User: The target is the beta/gamma crystallin 'Greek key' domain-containing protein from Pelobatoidea.

Target sequence: MSGIELFSERDFKGDSVSLDADTADLRLAGFDNYTKSMRITGDPWVVFAEVSYKGEFKAYKEGDYASIPSFENKISSVRVVKGGLSDPEITVYEHVNYGGRAVTLKKNAEDLRTYGFDKMISSHKVSRGGWILYENTHYQGNKMLALAGDQVPNYVPLGWNDKVSSIKLISALAANE

Starting minibinder: MRQFSPSLNSPRARELFAQLDPIYARFDERRRRAGHMRLPGNGKYSPRDAEAVAEARELIAELEPVEAQLYQLEAQQ

Co-folded model of the target and the binder:
Amino acid sequence: MSGIELFSERDFKGDSVSLDADTADLRLAGFDNYTKSMRITGDPWVVFAEVSYKGEFKAYKEGDYASIPSFENKISSVRVVKGGLSDPEITVYEHVNYGGRAVTLKKNAEDLRTYGFDKMISSHKVSRGGWILYENTHYQGNKMLALAGDQVPNYVPLGWNDKVSSIKLISALAANE
Amino acid sequence: MRQFSPSLNSPRARELFAQLDPIYARFDERRRRAGHMRLPGNGKYSPRDAEAVAEARELIAELEPVEAQLYQLEAQQ
Repeated sequence: MSGIELFSERDFKGDSVSLDADTADLRLAGFDNYTKSMRITGDPWVVFAEVSYKGEFKAYKEGDYASIPSFENKISSVRVVKGGLSDPEITVYEHVNYGGRAVTLKKNAEDLRTYGFDKMISSHKVSRGGWILYENTHYQGNKMLALAGDQVPNYVPLGWNDKVSSIKLISALAANE
Repeated sequence: MRQFSPSLNSPRARELFAQLDPIYARFDERRRRAGHMRLPGNGKYSPRDAEAVAEARELIAELEPVEAQLYQLEAQQ
């Protein structure tokens, strides 16, 4: 149902690869840093500038992208936002392994002090939608992507323990054409 | 394919590029022949696509150690 097709030339020309699930390493398809256009069907997708869902990222809604300004020849991995962007929900936990107090968010939280949760998060689960967790308030500083289905039990090895101060829903670009 | 700084031209870097260039050429040759691939999440690839993926894994295993040494040299600049 949901899928992304990557093309090596603009206007859906050249070589292509079709994907329907998270793909960590586009070198396996010969498509690392090789995409100039793409088609997205169904749920939105997030593209990443590095393999393994690392680096700069950008989200795109269903549509036909005859060119990809700012990400041309930069896509190295992709993830699908299963279930789309509607009815978003993330639960964040005070302790590792989903322990301690929890806060469930369904909208932007520009300052986690409002919830008594600033710089306290050690784990999370995303049930729906896409979320960006930020190191500073008001969506500033380093950021980490969290997508539907993610279950992150321990922020410590990620370098994110007790660092999150704001959380924002992802914004996805729409096709210009 | 990774790009490295044009200023990375020491004798050691040139040795590493000499090792890397034929690997990249084989990878590019595979890519030029590929056309249209399907890589479903359930891993059930056509025999042609499965073979292409296996070949890519071997090439990646060859190139990664050489690229790692080049990254180290670049970081030292």

Advisor: All structures and binding effects discussed here are computed predictions, not measurements.

User: Does H36S make this a better or a worse binder?

Advisor: A better binder, by prediction. The binder's loop residue His36 hydrogen-bonds to target Ser16, while Ser36 bonds to that residue's backbone and packs against it. The smaller side chain may fit more closely beside the target strand, although binder Gly35 loses its backbone bond to Ser16, and Met37 and Leu39 lose their packing on target Val17. H36S is carried forward.

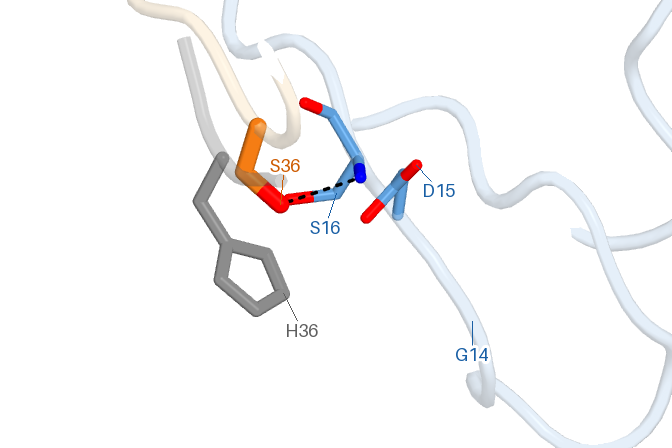
H36S near target Gly14, Asp15 and Ser16, with the old side chain gray, the new one orange and target residues blue. Dashes in these pictures mark polar contacts in a single prediction; the description keeps to bonds found in a majority of the models.

User: Are R2K, R30Q and R38A together favourable for binding?

Advisor: No, they are predicted to be strongly unfavourable. Binder position 2 has no steady contact either way, Gln30 in helix 1 loses the arginine's faint contact with target residues 27 to 30, and position 38 still grazes target Ser18. Such small changes don't explain the drop.

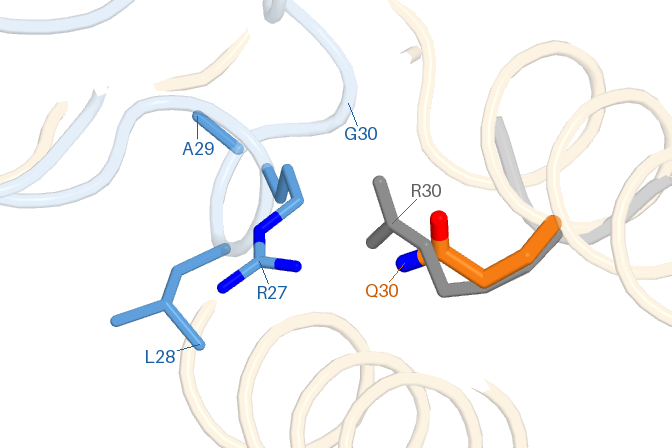
R30Q beside target Arg27, Leu28, Ala29 and Gly30.

User: Is the R2V, G41Y, E64Q variant likely to gain or lose affinity?

Advisor: Likely to lose a great deal, with no reliable bound structure predicted. Binder Arg2 has no steady contact to lose, but Gly41's backbone bonds to target Asp20, and Glu64 in helix 2 forms a salt bridge with target Arg27. Tyrosine may crowd the loop, and glutamine removes the bridging charge. Either could contribute.

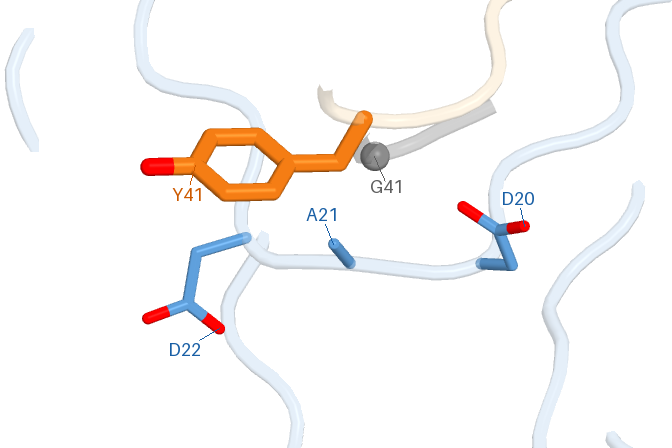
G41Y near target Asp20, Ala21 and Asp22.

User: Does G35N leave binding intact?

Advisor: No, it is predicted to impair binding. The binder's Gly35 only brushes target Asp15 and Ser16. Asn35 gains a backbone bond to Ser16, and packing on target Val17 returns, but binder Ser36 loses its hold on Ser16 and Arg31 shifts its packing from target Gly30 to Asp15. The loop may prefer glycine's flexibility.

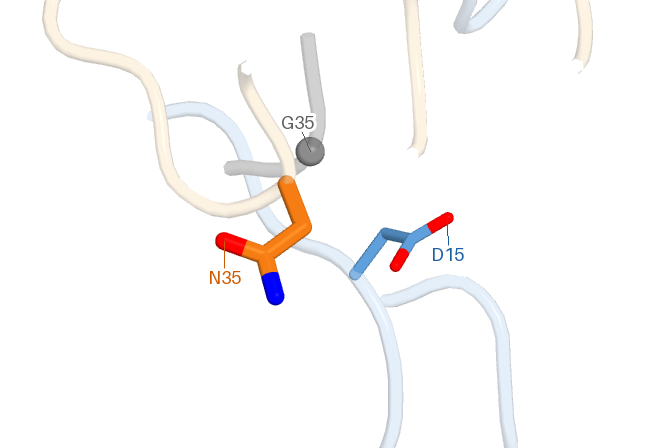
G35N beside target Asp15.

User: Say whether S36N, R38Q and A52V together raise binding.

Advisor: They don't; they lower predicted binding sharply. Binder Asn36 keeps the bond to target Ser16's backbone and trades packing for another hydrogen bond. Positions 38 and 52 remain at the fringes of target Ser18 and Leu28, respectively, and binder Leu39 gains packing. These contacts don't account for the loss.

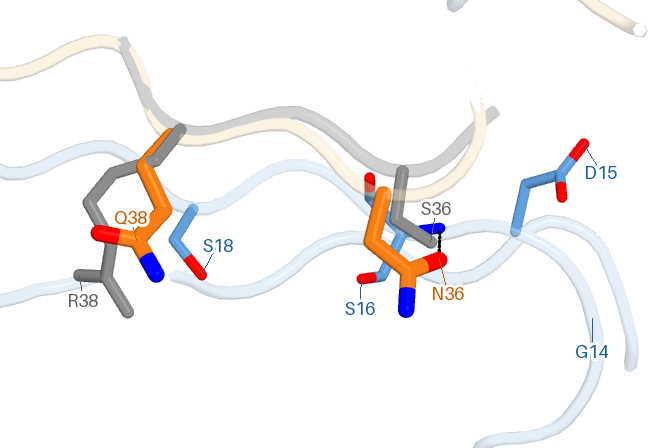
S36N and R38Q near target Gly14, Asp15, Ser16 and Ser18.

User: Would R57K, I60Q and E67Y make the binder worse or better?

Advisor: Worse, in the prediction. All lie in binder helix 2. Lys57 loosens the arginine's packing on target Leu28, Gln60 exchanges packing on target Arg27 for packing on Leu28 and a bond to Asp25, and Tyr67 newly grazes Arg27. Binder Glu64 loses its salt bridge to Arg27, which new hydrogen bonds from binder Met1, Tyr24 and Arg30 may not make up for.

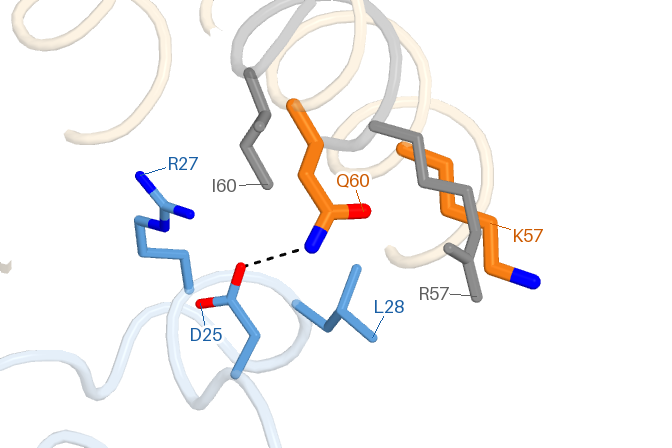
I60Q and R57K near target Asp25, Arg27 and Leu28.

User: Does K44N give a better or a worse binder?

Advisor: Neither; predicted binding stays comparable. This binder loop position has no steady target contact as lysine or asparagine, which probably explains the tolerance. Binder Leu39 gains packing on target Val17 and Leu19 without clear benefit, so the H36S design remains the best design so far.

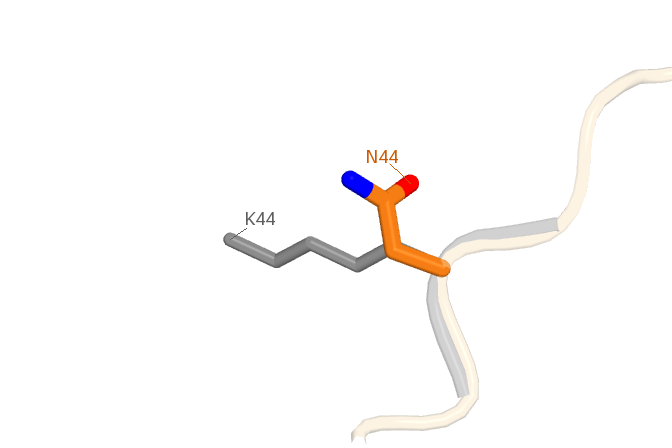
K44N, with no target residue close enough to be drawn.

User: Is combining R30M, E58R and A61V a favourable change?

Advisor: Yes, it is predicted to be favourable. Binder Met30 only brushes target Ala29 and Gly30, and positions 58 and 61 have no steady contact before or after. The gains come elsewhere in helix 1: Phe27 packs on target Gly30, and Arg31 packs and forms a salt bridge with target Asp15, though binder Ser36 loses its packing and its bond to Ser16's backbone. The helix may sit better, but no single swap can be credited. All three join H36S in the best design so far.

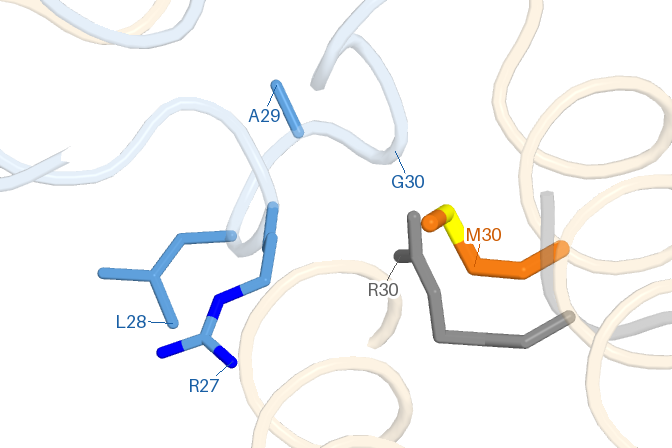
R30M beside target Arg27, Leu28, Ala29 and Gly30.

User: Is the R38T variant likely to gain or lose affinity?

Advisor: Likely to lose affinity. Arginine and threonine at this binder loop position both just graze target Ser18, and binder Arg2 even gains a bond to target Ser76, so contacts don't explain it. Arg38 may help shape the loop, or its charge may suit the acidic target surface nearby.

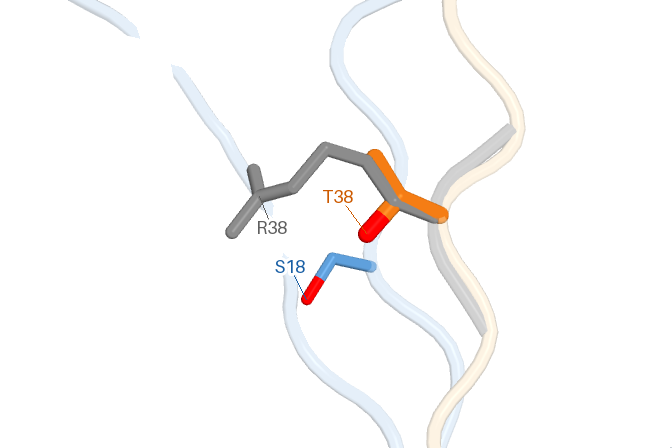
R38T beside target Ser18.

User: Do M1Q, V53I and E64D leave binding intact?

Advisor: No, they impair modelled binding. Binder Gln1 keeps the backbone bond to target Asp32 and adds packing on Tyr34, Ile53 still skims target Leu28, and Asp64 keeps the Arg27 salt bridge. However, binder Ile60 loses its packing on Leu28, and Leu39 shifts from target Val17 to Leu19. A shorter acid or bulkier position 53 might displace helix 2.

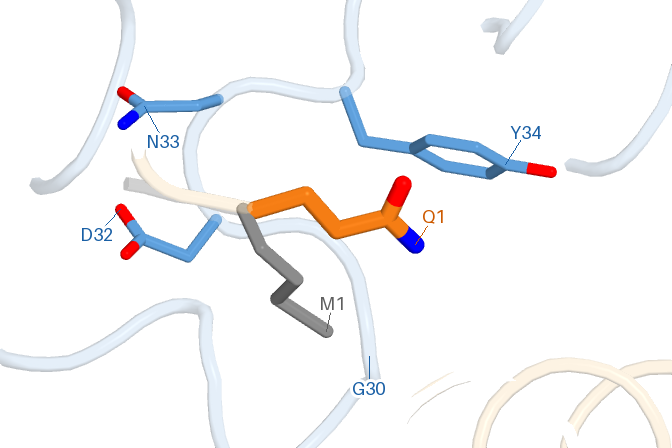
M1Q near target Gly30, Asp32, Asn33 and Tyr34.

User: Say whether R31E, R57L and E64L raise binding.

Advisor: They don't; predicted binding falls steeply, and no convincing complex emerges. Binder Arg31 pairs with target Asp15, hydrogen-bonds to Tyr34 and Gly30's backbone, and packs on all of these and Phe31. Glutamate would put like charges together there. Leu64 also cannot form the salt bridge to target Arg27, and Leu57 replaces an arginine resting on target Leu28. Losing both charge pairs is a plausible cause.

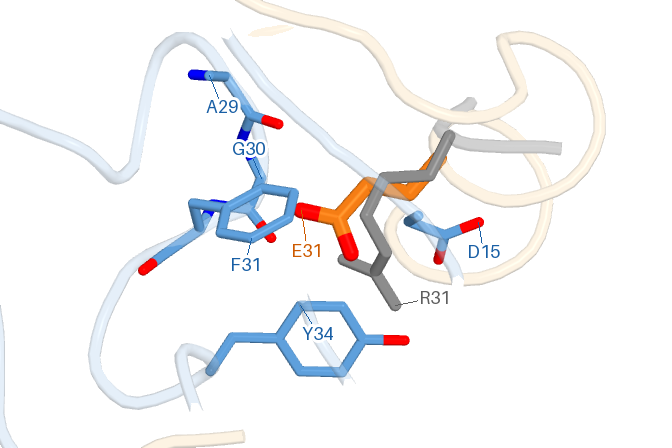
R31E laid onto the earlier design's pose, near target Asp15, Gly30, Phe31 and Tyr34.

User: Would M30Y, M37N and I60E make binding worse or better?

Advisor: Much worse by prediction, with no dependable binding position. Binder Met37 packs on target Val17 and Ala29, and Ile60 on target Arg27 and Leu28, so polar replacements probably suit those contacts poorly. Tyr30 also adds bulk where methionine only brushes the target. Their effects can't be separated.

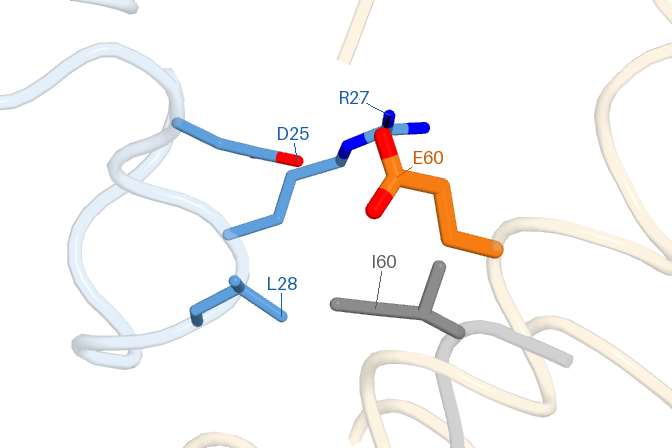
I60E near target Asp25, Arg27 and Leu28.

User: Do M1Q, R2Q and M37L make a better or a worse binder?

Advisor: Neither; the variant is predicted to be comparable. Binder Leu37 keeps methionine's backbone bonds to target Ser16 and Ser18 and its packing on Val17 and Ala29, suggesting that another hydrophobic side chain can serve. Gln1 and Gln2 lose the backbone bond to target Asp32 and a faint touch on Asn33, at little apparent cost. The swaps are not kept.

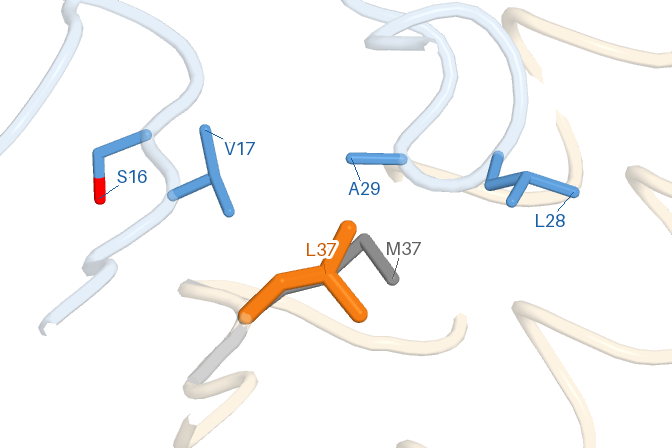
M37L near target Ser16, Val17, Leu28 and Ala29.

User: Are R31N, A56L and E64Q favourable together?

Advisor: No, the prediction is strongly unfavourable and gives no trustworthy complex. Binder Asn31 lacks the charge and reach that arginine brings to target Asp15 and Tyr34, and Gln64 lacks the charge that pairs with target Arg27. Leu56 may also be too large where alanine packs on target Leu28. Any of these could contribute.

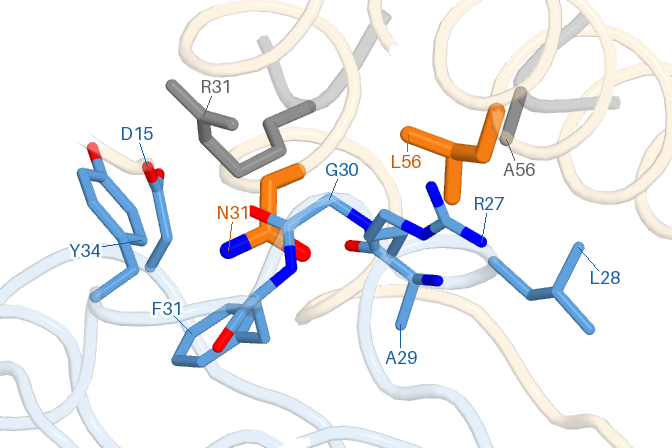
R31N and A56L laid onto the earlier design's pose, near target Asp15, Arg27, Leu28, Gly30 and Tyr34.

User: Is V53F likely to gain or lose affinity?

Advisor: Likely to lose much of it; the model finds no credible bound arrangement. Val53, in binder helix 2, only skims target Leu28. An aromatic ring may not fit there, whether against the target or within the binder itself.

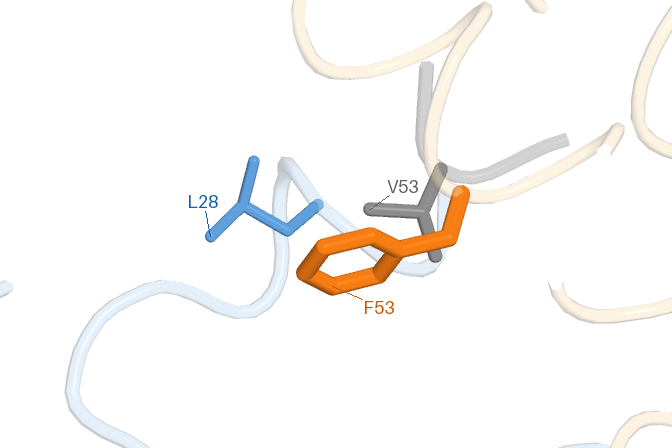
V53F beside target Leu28.

User: Does R57E leave binding intact?

Advisor: Yes, predicted binding is essentially untouched. Binder Arg57 packs on target Leu28, whereas Glu57 only grazes it. Tolerance of a charge reversal suggests that neither that packing nor the positive charge matters much. The best design so far keeps Arg57.

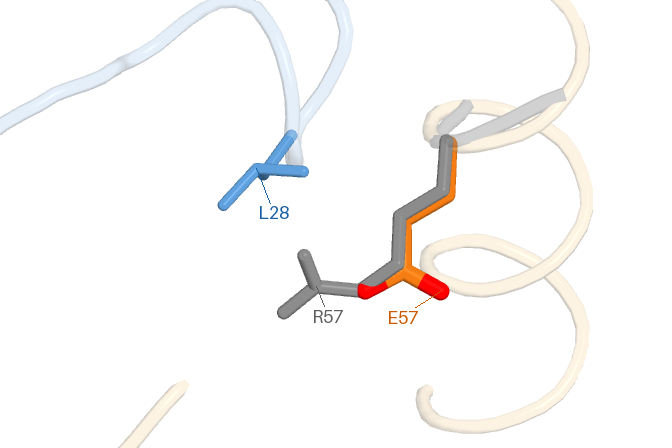
R57E beside target Leu28.

User: Say whether R38G raises binding.

Advisor: It doesn't; it lowers predicted binding drastically, leaving no reliable complex. Binder Arg38 hardly meets target Ser18, but it sits between Met37 and Leu39, whose backbones pair with the target strand. Glycine may leave that stretch too flexible. Since threonine also does worse, arginine's length or charge may matter too.

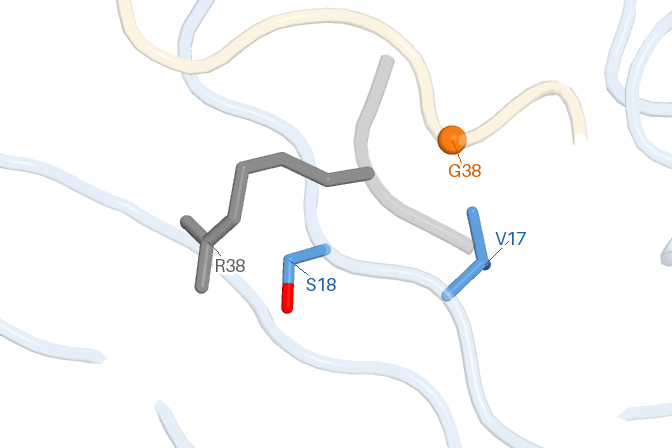
R38G near target Val17 and Ser18.

User: Would L39K make the binder worse or better?

Advisor: Far worse in the prediction, with no well-defined binding position. Binder Leu39 packs on target Val17 and Ala29 while its backbone bonds to Ser18. Lysine would bring a charge into that hydrophobic patch, probably unsettling the strand pairing as well.

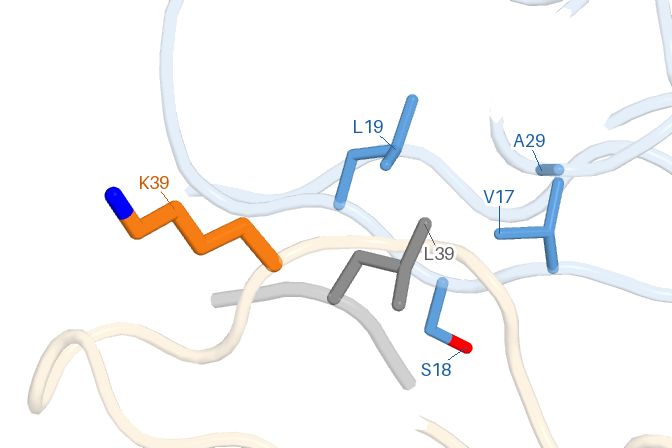
L39K laid onto the earlier design's pose, near target Val17, Ser18, Leu19 and Ala29.

User: Which design is best overall, and what does this target want?

Advisor: The best carries R30M, H36S, E58R and A61V. It is predicted to bind far better than the start, with a confidently modelled interface.

Final sequence: MRQFSPSLNSPRARELFAQLDPIYARFDEMRRRAGSMRLPGNGKYSPRDAEAVAEARRLIVELEPVEAQLYQLEAQQ

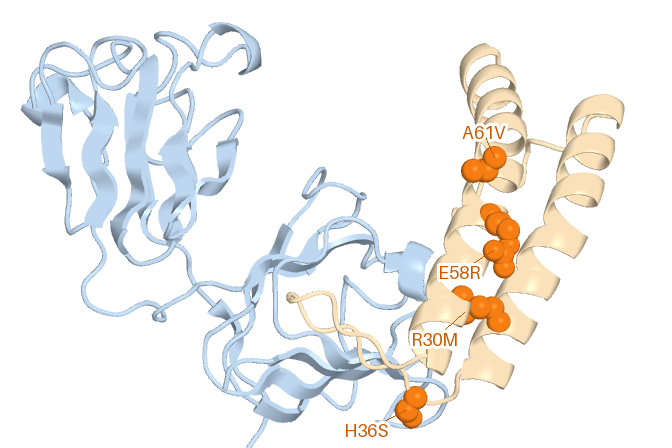
The final complex, with the target pale blue, the binder pale orange and side chains that differ from the start as orange spheres.

The predictions favour a binder loop whose backbone pairs with target Ser16 and Ser18 and bonds to Asp20. That loop does best with glycine at 35, serine at 36, methionine or leucine at 37, and leucine at 39, with the last two positions covering target Val17 and Ala29. Arg38 is favoured despite its slight contact.

On the binder's helices, the predictions favour Phe27 against target Gly30, Arg31 reaching target Asp15 and Tyr34, and Glu64 opposite target Arg27, with Ala56 and Ile60 packing on target Leu28. The evidence for these comes from contacts and combined swaps, so their individual weights are uncertain. Binder positions 44 and 57 tolerate the single swaps tried.

The predictions argue against a charge at binder position 39, glycine or threonine at 38, asparagine at 35 and an aromatic ring at 53. Less directly, they disfavour polar side chains at 37 and 60, and the loss of either salt bridge.